Mutating a minibinder against a Megasphaera helix-turn-helix protein

The target, a helix-turn-helix domain-containing protein from Megasphaera, possibly one domain of it: MGRKKRVPLNPWETAYTTREDGHYIRLGDSFLESKAVQGLNHATFRVLIQMIKACAGKKEFTFSRPYYTQKCGLQNRTVIRAVDELEEKGFIKVVHEKYSRTGNKYAWSNDWKGRK

The starting binder, 64 residues long: SEDEELIRKVLELAREKNRERAEEYVRLIMENSEEALERFFELIDEADPDVRDIIFEVMDEADS

Predicted complex (target, then binder):
């Protein structure tokens, strides 16, 4: 049986404090400490974090280059390369390819967990 | 504001799955200032994720 645990949330973990804190996500040690995640290009990691936040737990999602370019403060080509890296390293996979190489629907993949 | 009204119209059309009409309004937003785009993204962050996903599809079409 689980134990009850009441720990005050930090401002960035609640809607309590300010509008600037907004939404938050939870990341586990197995994700953060994995060699797969640690091996990601820094810009790619930034894009990954924003994608995790925006998908809000959905298994499938549509990529929007303009959205992530703005949210990440990166150049367009950097965001495109980041998505390519995420696919290559098994974090996402194409599900319903409709358009160009950057505007497709993706699903989360666990393939990164089987890599070193 | 006029930008906020335009953005809210896009959200309404996306909820109705009216992609063609939403695209027309999204094109206007995307031709606007960076400040308008930032406000747009702030408002869609509060939307239902399924609605946001439709907006992303429409944005991709508008950017083509």
């Amino acid at each position: 049986m689980g134990r009850k645990k009441r720990v005050p949330l930090n401002p960035w973990e609640t809607a309590y404090t300010t509008r600037e804190d907004g939404h938050y996500i939870r990341l586990g040690d197995s994700f953060l400490e994995s060699k797969a995640v640690q091996g990601l290009n820094h810009a790619t990691f930034r894009v990954l974090i924003q994608m995790i936040k925006a998908c809000a737990g959905k298994k499938e999602f549509t990529f929007s280059r303009p959205y992530y370019t703005q949210k990440c403060g990166l150049q367009n080509r950097t965001v495109i390369r980041a998505v390519d890296e995420l696919e290559e390293k098994g974090f996402i996979k194409v599900v319903h390819e409709k358009y160009s190489r950057t505007g497709n629907k993706y699903a989360w993949s666990n393939d990164w967990k089987g890599r070193k | 504001s006029e930008d906020e009204e335009l953005i809210r119209k896009v959200l309404e059309l996306a909820r109705e799955k009216n992609r063609e009409r939403a695209e027309e309004y999204v094109r206007l937003i995307m031709e606007n200032s960076e400040e308008a785009l930032e406000r747009f993204f702030e408002l869609i962050d509060e939307a239902d994720p399924d609605v946001r996903d439709i907006i992303f599809e429409v944005m991709d079409e508008a950017d083509s």

All structures and binding effects here are computed, and none has been measured.

The site combines a target helix carrying Arg65, Pro66, Tyr67, Gln70 and Lys71 with a stretch from Ala54 to Ser64. From the binder's third helix, Phe41 and Asp45 meet that target helix. The binder's fourth helix runs from Pro49 and Asp50, beside target Lys58, to Asp63, beside target Arg65. Each mutant is compared with the parent sequence, meaning the best design so far, and mutations always refer to the binder.

1. With Asp53Trp and Glu61Leu, the modelled interface improves. Trp53 gives up a hydrogen bond to the backbone of target Thr62 but keeps packing on that residue and target Phe61, and adds Cys55. Glu61 had no stable contact, whereas Leu61 rests against target Arg101 and Thr102. Added nonpolar contact may outweigh the loss of binder Asp50's salt bridge to target Lys58. This mutant becomes the parent sequence.

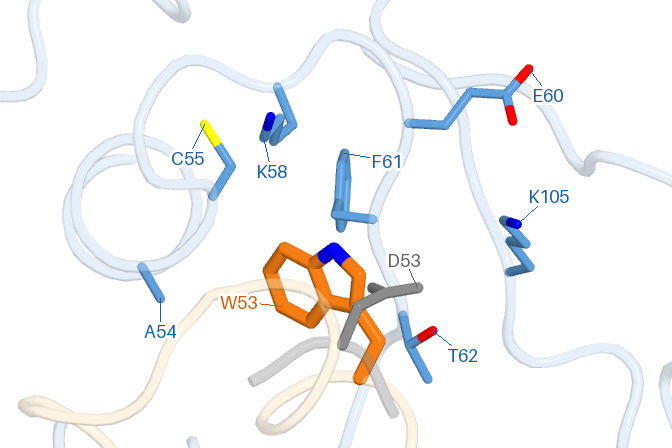
Asp53Trp near target Cys55, Phe61 and Thr62, with the old side chain gray, the new one orange and target residues blue. Each close-up shows one of several predicted models, with close polar atoms joined by dashes; only those that persist from model to model count as bonds in the text.

2. Trp53Glu with Phe56Trp brings a large predicted loss. The parent's Trp53 covers target Cys55, Phe61 and Thr62, and its Phe56 lies against target Thr62, Ser64 and Tyr67. The mutant cannot be placed reliably, so there are no new contacts to explain the result.

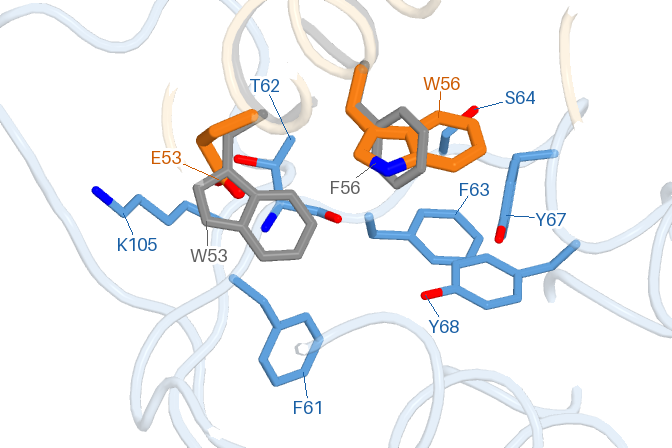
Trp53Glu and Phe56Trp overlaid on the parent's pose, near target Phe61, Thr62 and Tyr67.

3. Glu57Gln and Asp63Asn make predicted binding much weaker, leaving the binder's position uncertain. Glu57 only grazes the target, but Asp63 forms a salt bridge with target Arg65. A neutral amide cannot supply that charge pairing, which may be the greater cost.

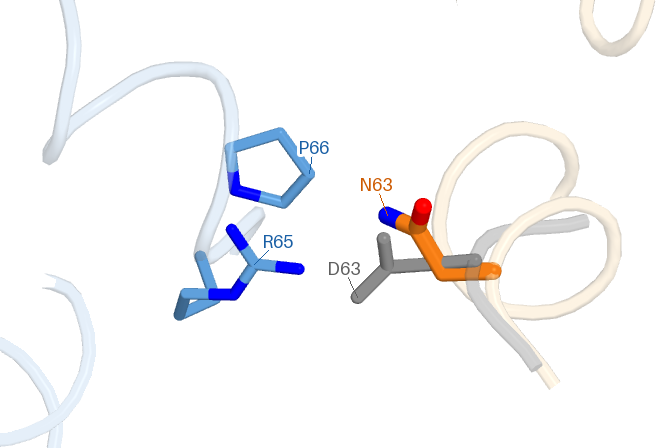
Asp63Asn overlaid on the parent's pose, near target Arg65 and Pro66.

4. Under Phe41Tyr and Asp45His, the modelled interface deteriorates sharply, and no dependable arrangement emerges. Phe41 sits against target Pro66, Tyr67 and Gln70, while Asp45 hydrogen-bonds to target Tyr67 and pairs with Lys71. Either the added hydroxyl or the missing negative charge could be responsible.

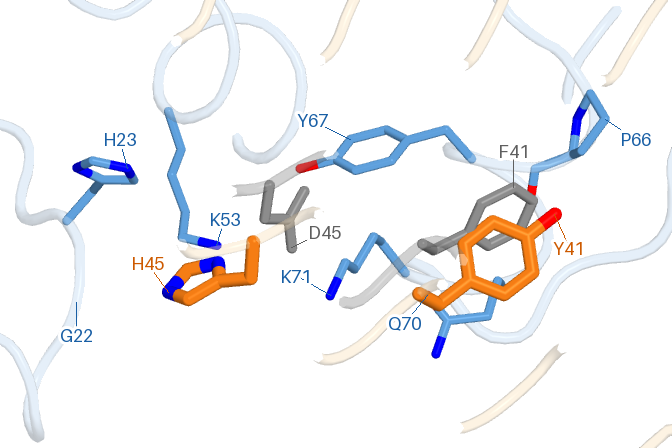
Phe41Tyr and Asp45His near target Pro66, Tyr67, Gln70 and Lys71.

5. Predicted affinity decreases with Phe41Leu and Leu61Ser. Leu41 retains target Tyr67 and Gln70 but no longer reaches Pro66, and little Ser61 loses the packing on target Arg101 and Thr102. Binder Asp45 trades a backbone hydrogen bond with target His23 for a salt bridge to target Lys53. Reduced packing is a plausible cause.

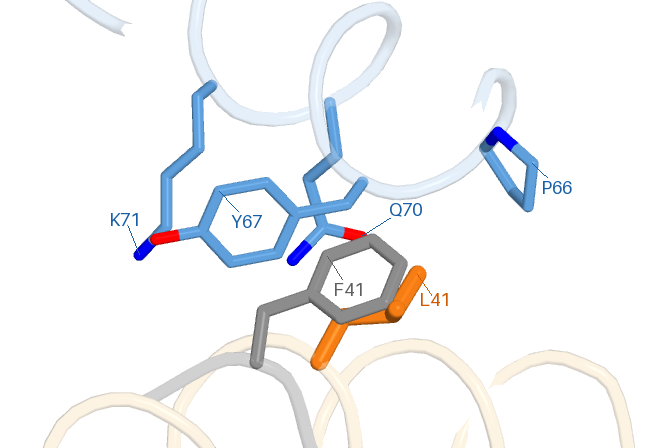
Phe41Leu near target Pro66, Tyr67 and Gln70.

6. Asp45Asn plus Met59Leu makes the modelled interaction much weaker, with no trustworthy placement. Asparagine keeps aspartate's shape but lacks the charge that attracts target Lys71. Branched leucine might also fit target Pro66 less well than flexible Met59 does.

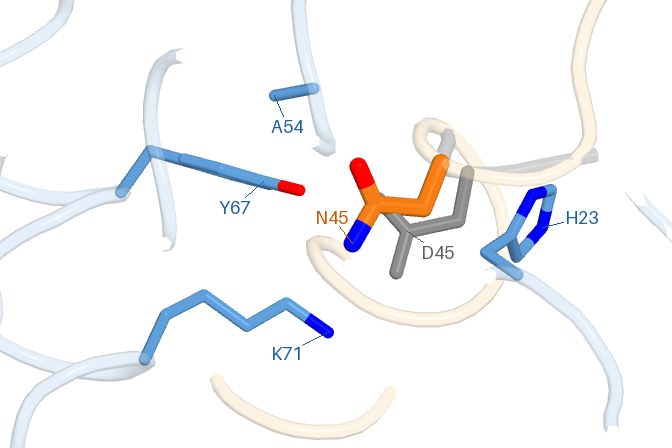
Asp45Asn overlaid on the parent's pose, near target Tyr67 and Lys71.

7. Pairing Glu34Arg with Asp45Asn gives a large predicted loss and an unresolved binding position. Glu34 has no lasting target contact, so suspicion falls on neutralizing Asp45, although an added positive charge could also be unwelcome near this basic target.

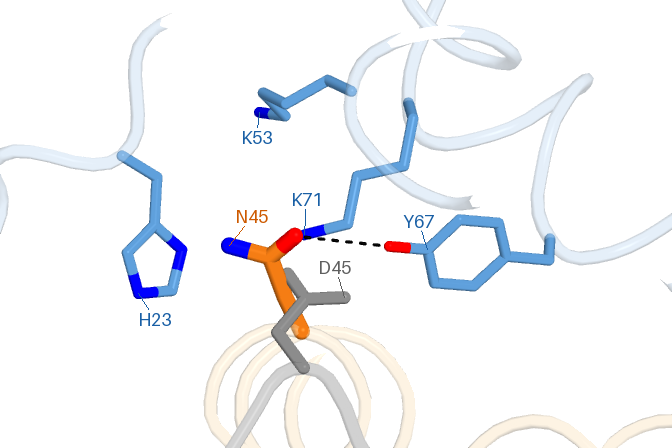
Asp45Asn near target His23, Lys53, Tyr67 and Lys71.

8. For Glu46Pro and Met59Val, predicted affinity decreases steeply, and the complex is poorly defined. Glu46 merely brushes target His23, but proline can disrupt the helix that holds binder Asp45. Valine may also be too short to replace Met59 against target Pro66.

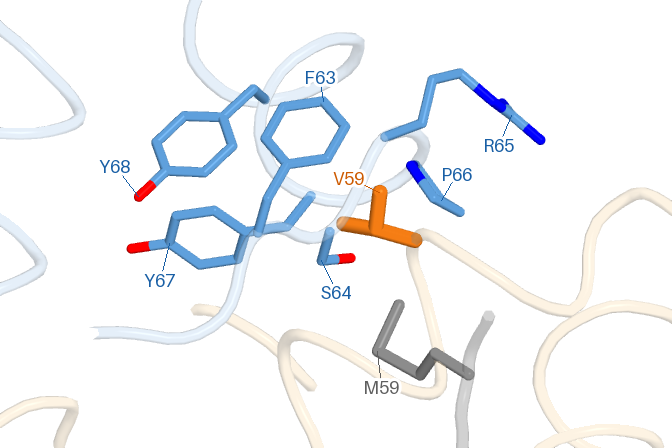
Met59Val overlaid on the parent's pose, near target Pro66 and Tyr67.

9. Asp45Gly and Phe56Gln leave predicted binding far weaker, without a credible docking position. Glycine removes the carboxylate that engages target Tyr67 and Lys71, and glutamine replaces a ring that also contacts Tyr67. Losing both supports around that tyrosine probably hurts.

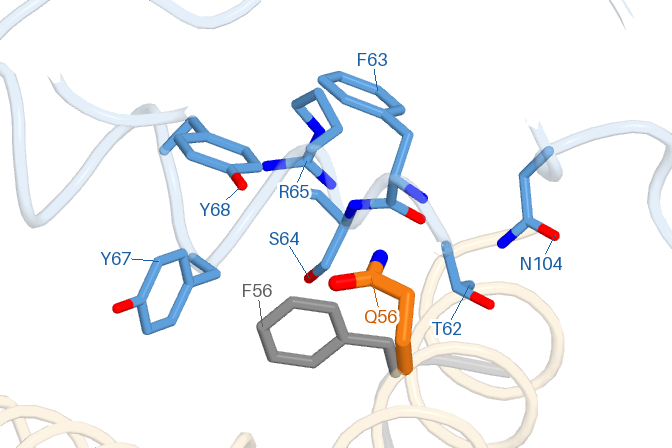
Phe56Gln overlaid on the parent's pose, near target Thr62, Ser64 and Tyr67.

10. The modelled interface deteriorates greatly with Trp53Arg and Phe56Trp, and the binder's placement is unclear. Arginine brings positive charge to a lysine-rich region where Trp53 packed on target Phe61. However, Phe56Trp is shared with mutant 2, so arginine cannot be singled out.

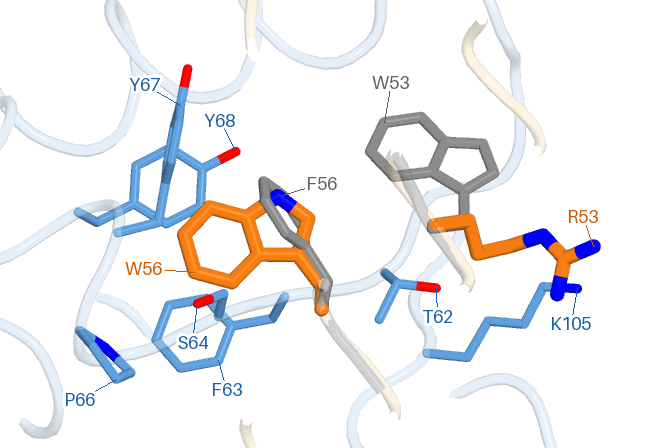
Trp53Arg and Phe56Trp overlaid on the parent's pose, near target Thr62, Tyr67 and Lys105.

11. Met30Phe with Asp60Gln produces a large predicted loss and no reliable complex. Met30 scarcely reaches target Pro66, and Asp60 leans on target Thr102. Both replacements are bulkier and might crowd the interface, but the contacts do not settle this.

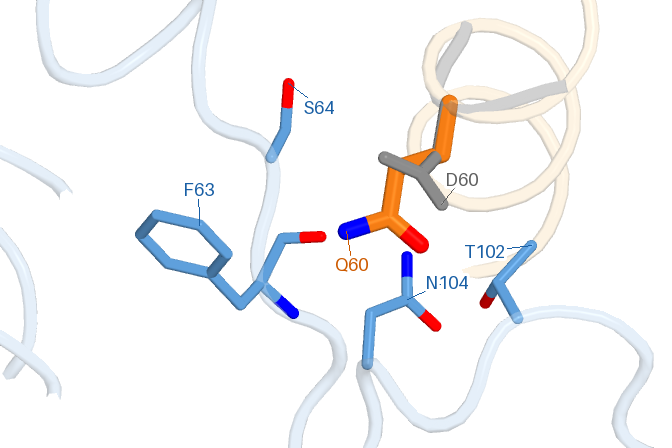
Asp60Gln overlaid on the parent's pose, near target Ser64 and Thr102.

12. With Phe56Ser and Asp63Trp, the modelled interaction gets much weaker, and its geometry is uncertain. Serine cannot fill the ring's space against target Thr62, Ser64 and Tyr67, and tryptophan cannot form a salt bridge with target Arg65. Both may contribute.

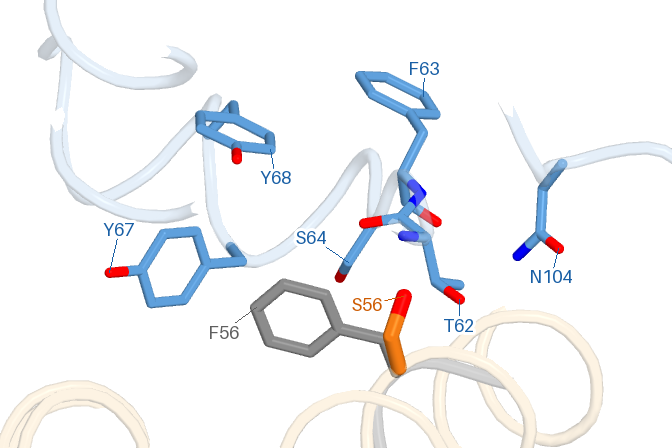
Phe56Ser overlaid on the parent's pose, near target Thr62, Ser64 and Tyr67.

13. Glu46Thr and Arg52Phe decrease predicted affinity sharply, leaving no convincing placement. Glu46 has little target contact, whereas Arg52 hydrogen-bonds to the backbone of target Ala54. Phenylalanine's side chain cannot donate that bond, making it the likelier cause.

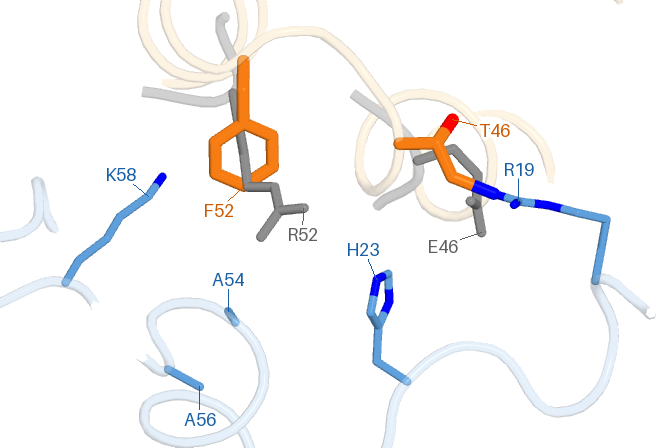
Glu46Thr and Arg52Phe near target His23 and Ala54.

14. Phe41Val and Asp60Asn make predicted binding stronger. Val41 leaves target Pro66 but packs on Tyr67, Gln70 and Lys71. Where Asp60 only rested on target Thr102, Asn60 hydrogen-bonds to target Ser64 and the backbones of target Phe63 and Thr102, perhaps because an amide can donate as well as accept. Binder Leu37 now meets target Gln70, and binder Met59 reaches target Tyr67. Neither mutation can be credited alone, and both enter the parent sequence.

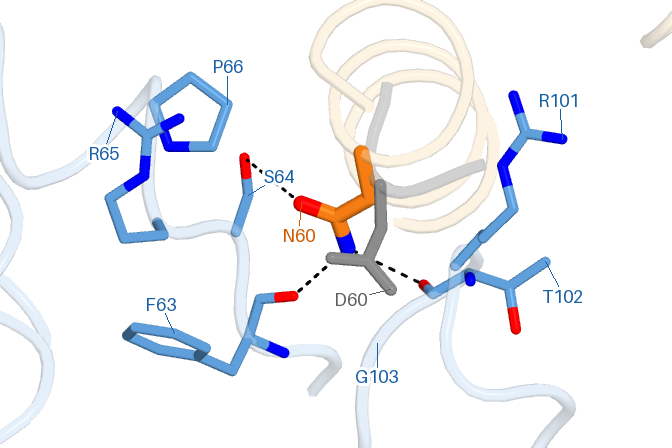
Asp60Asn near target Phe63, Ser64 and Thr102.

15. Leu37Lys with Pro49Asn gives a large predicted loss. Lys37 hardly reaches target Gln70, where leucine packed, and binder Met30 loses contact with target Pro66. Asn49 still lies against target Lys58, as proline did. The visible changes suggest looser packing along the target helix, though they are modest for so large an effect.

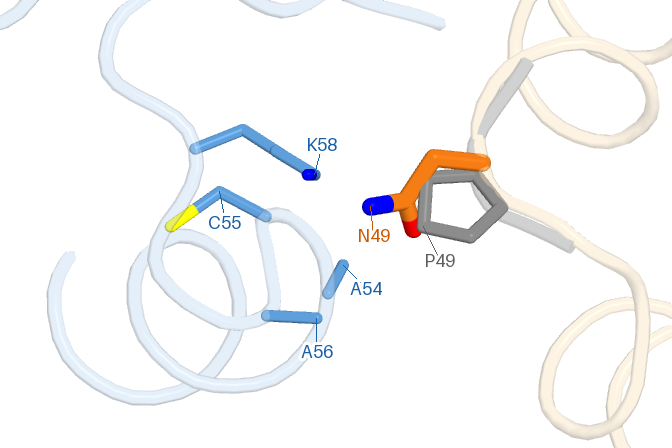
Pro49Asn near target Ala56 and Lys58.

16. After Glu46Gln and Asp63Trp, the modelled interface deteriorates markedly. Gln46 loses a marginal contact with target His23. Trp63 keeps the packing on target Pro66 but forfeits the salt bridge to Arg65, and binder Asn60 stops packing on target Ser64. Bulk seems a poor substitute for charge here.

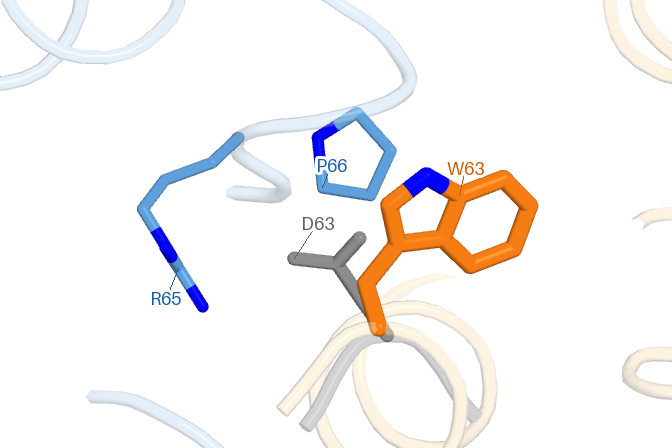
Asp63Trp near target Arg65 and Pro66.

17. Asp45Gln and Phe56Gln make predicted binding far weaker, and the binder finds no well-defined position. In this parent, Asp45 pairs with target Lys53 and Lys71, and Phe56 contacts target Thr62, Ser64, Tyr67 and Tyr68. Glutamine offers neither the charge nor the ring, which probably matters.

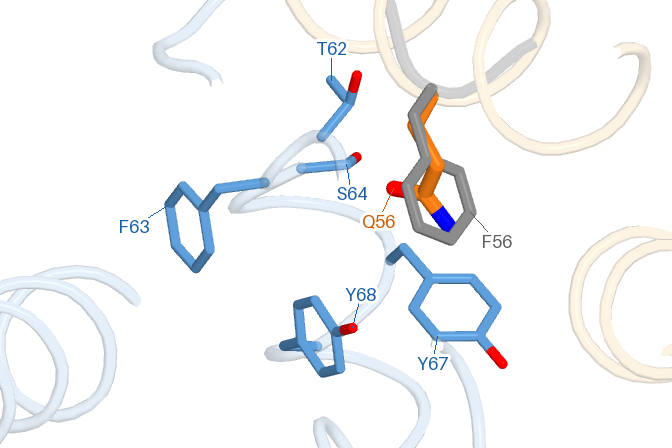
Phe56Gln overlaid on the parent's pose, near target Thr62, Tyr67 and Tyr68.

18. Trp53Glu with Phe56Trp yields a predicted gain. Glu53 still packs on target Phe61 and Thr62, and hydrogen-bonds to Thr62's side chain and backbone. Trp56 gives up target Tyr68 but adds Ala54 and takes over the Cys55 contact from Trp53. Binder Asp50 regains its salt bridge to target Lys58, and binder Glu57 settles against target Thr62. This same pair gave a large predicted loss in mutant 2, so its effect appears to depend on Val41, Asn60 or both. The mutant becomes the parent sequence.

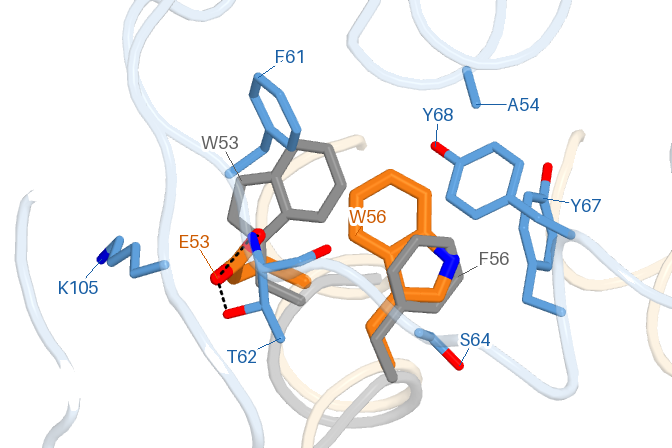
Trp53Glu and Phe56Trp near target Ala54, Phe61, Thr62 and Tyr67.

Mutant 18 is the best design overall, with a confidently modelled interface and much stronger predicted binding than the start. It carries Phe41Val, Asp53Glu, Phe56Trp, Asp60Asn and Glu61Leu.

Its sequence: SEDEELIRKVLELAREKNRERAEEYVRLIMENSEEALERFVELIDEADPDVREIIWEVMNLADS

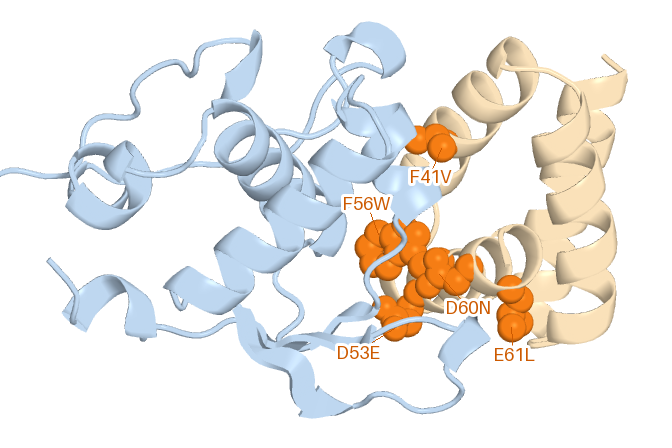
The final complex, with the target pale blue, the binder pale orange and side chains that differ from the start as orange spheres.

The predictions favor a binder with acidic residues facing the target's basic ones: Asp45 for target Lys53 and Lys71, Asp50 for target Lys58, and Asp63 for target Arg65. Between them, they favor a large aromatic at binder position 56, with Leu37, Val41 and Met59 packing along the target's Pro66, Tyr67 and Gln70, and Leu61 against target Arg101 and Thr102. The target's exposed backbone appears to suit hydrogen-bonding side chains, supplied by binder Arg52, Glu53 and Asn60.

The predictions argue against removing the charge at binder position 45 or 63, placing a nonaromatic polar residue at 56, or giving up the hydrogen-bond donor at 52. Because the mutations come in pairs, these preferences are inferences about each position. They also depend on context: Glu53 with Trp56 is favored only in the design that already carries Val41 and Asn60.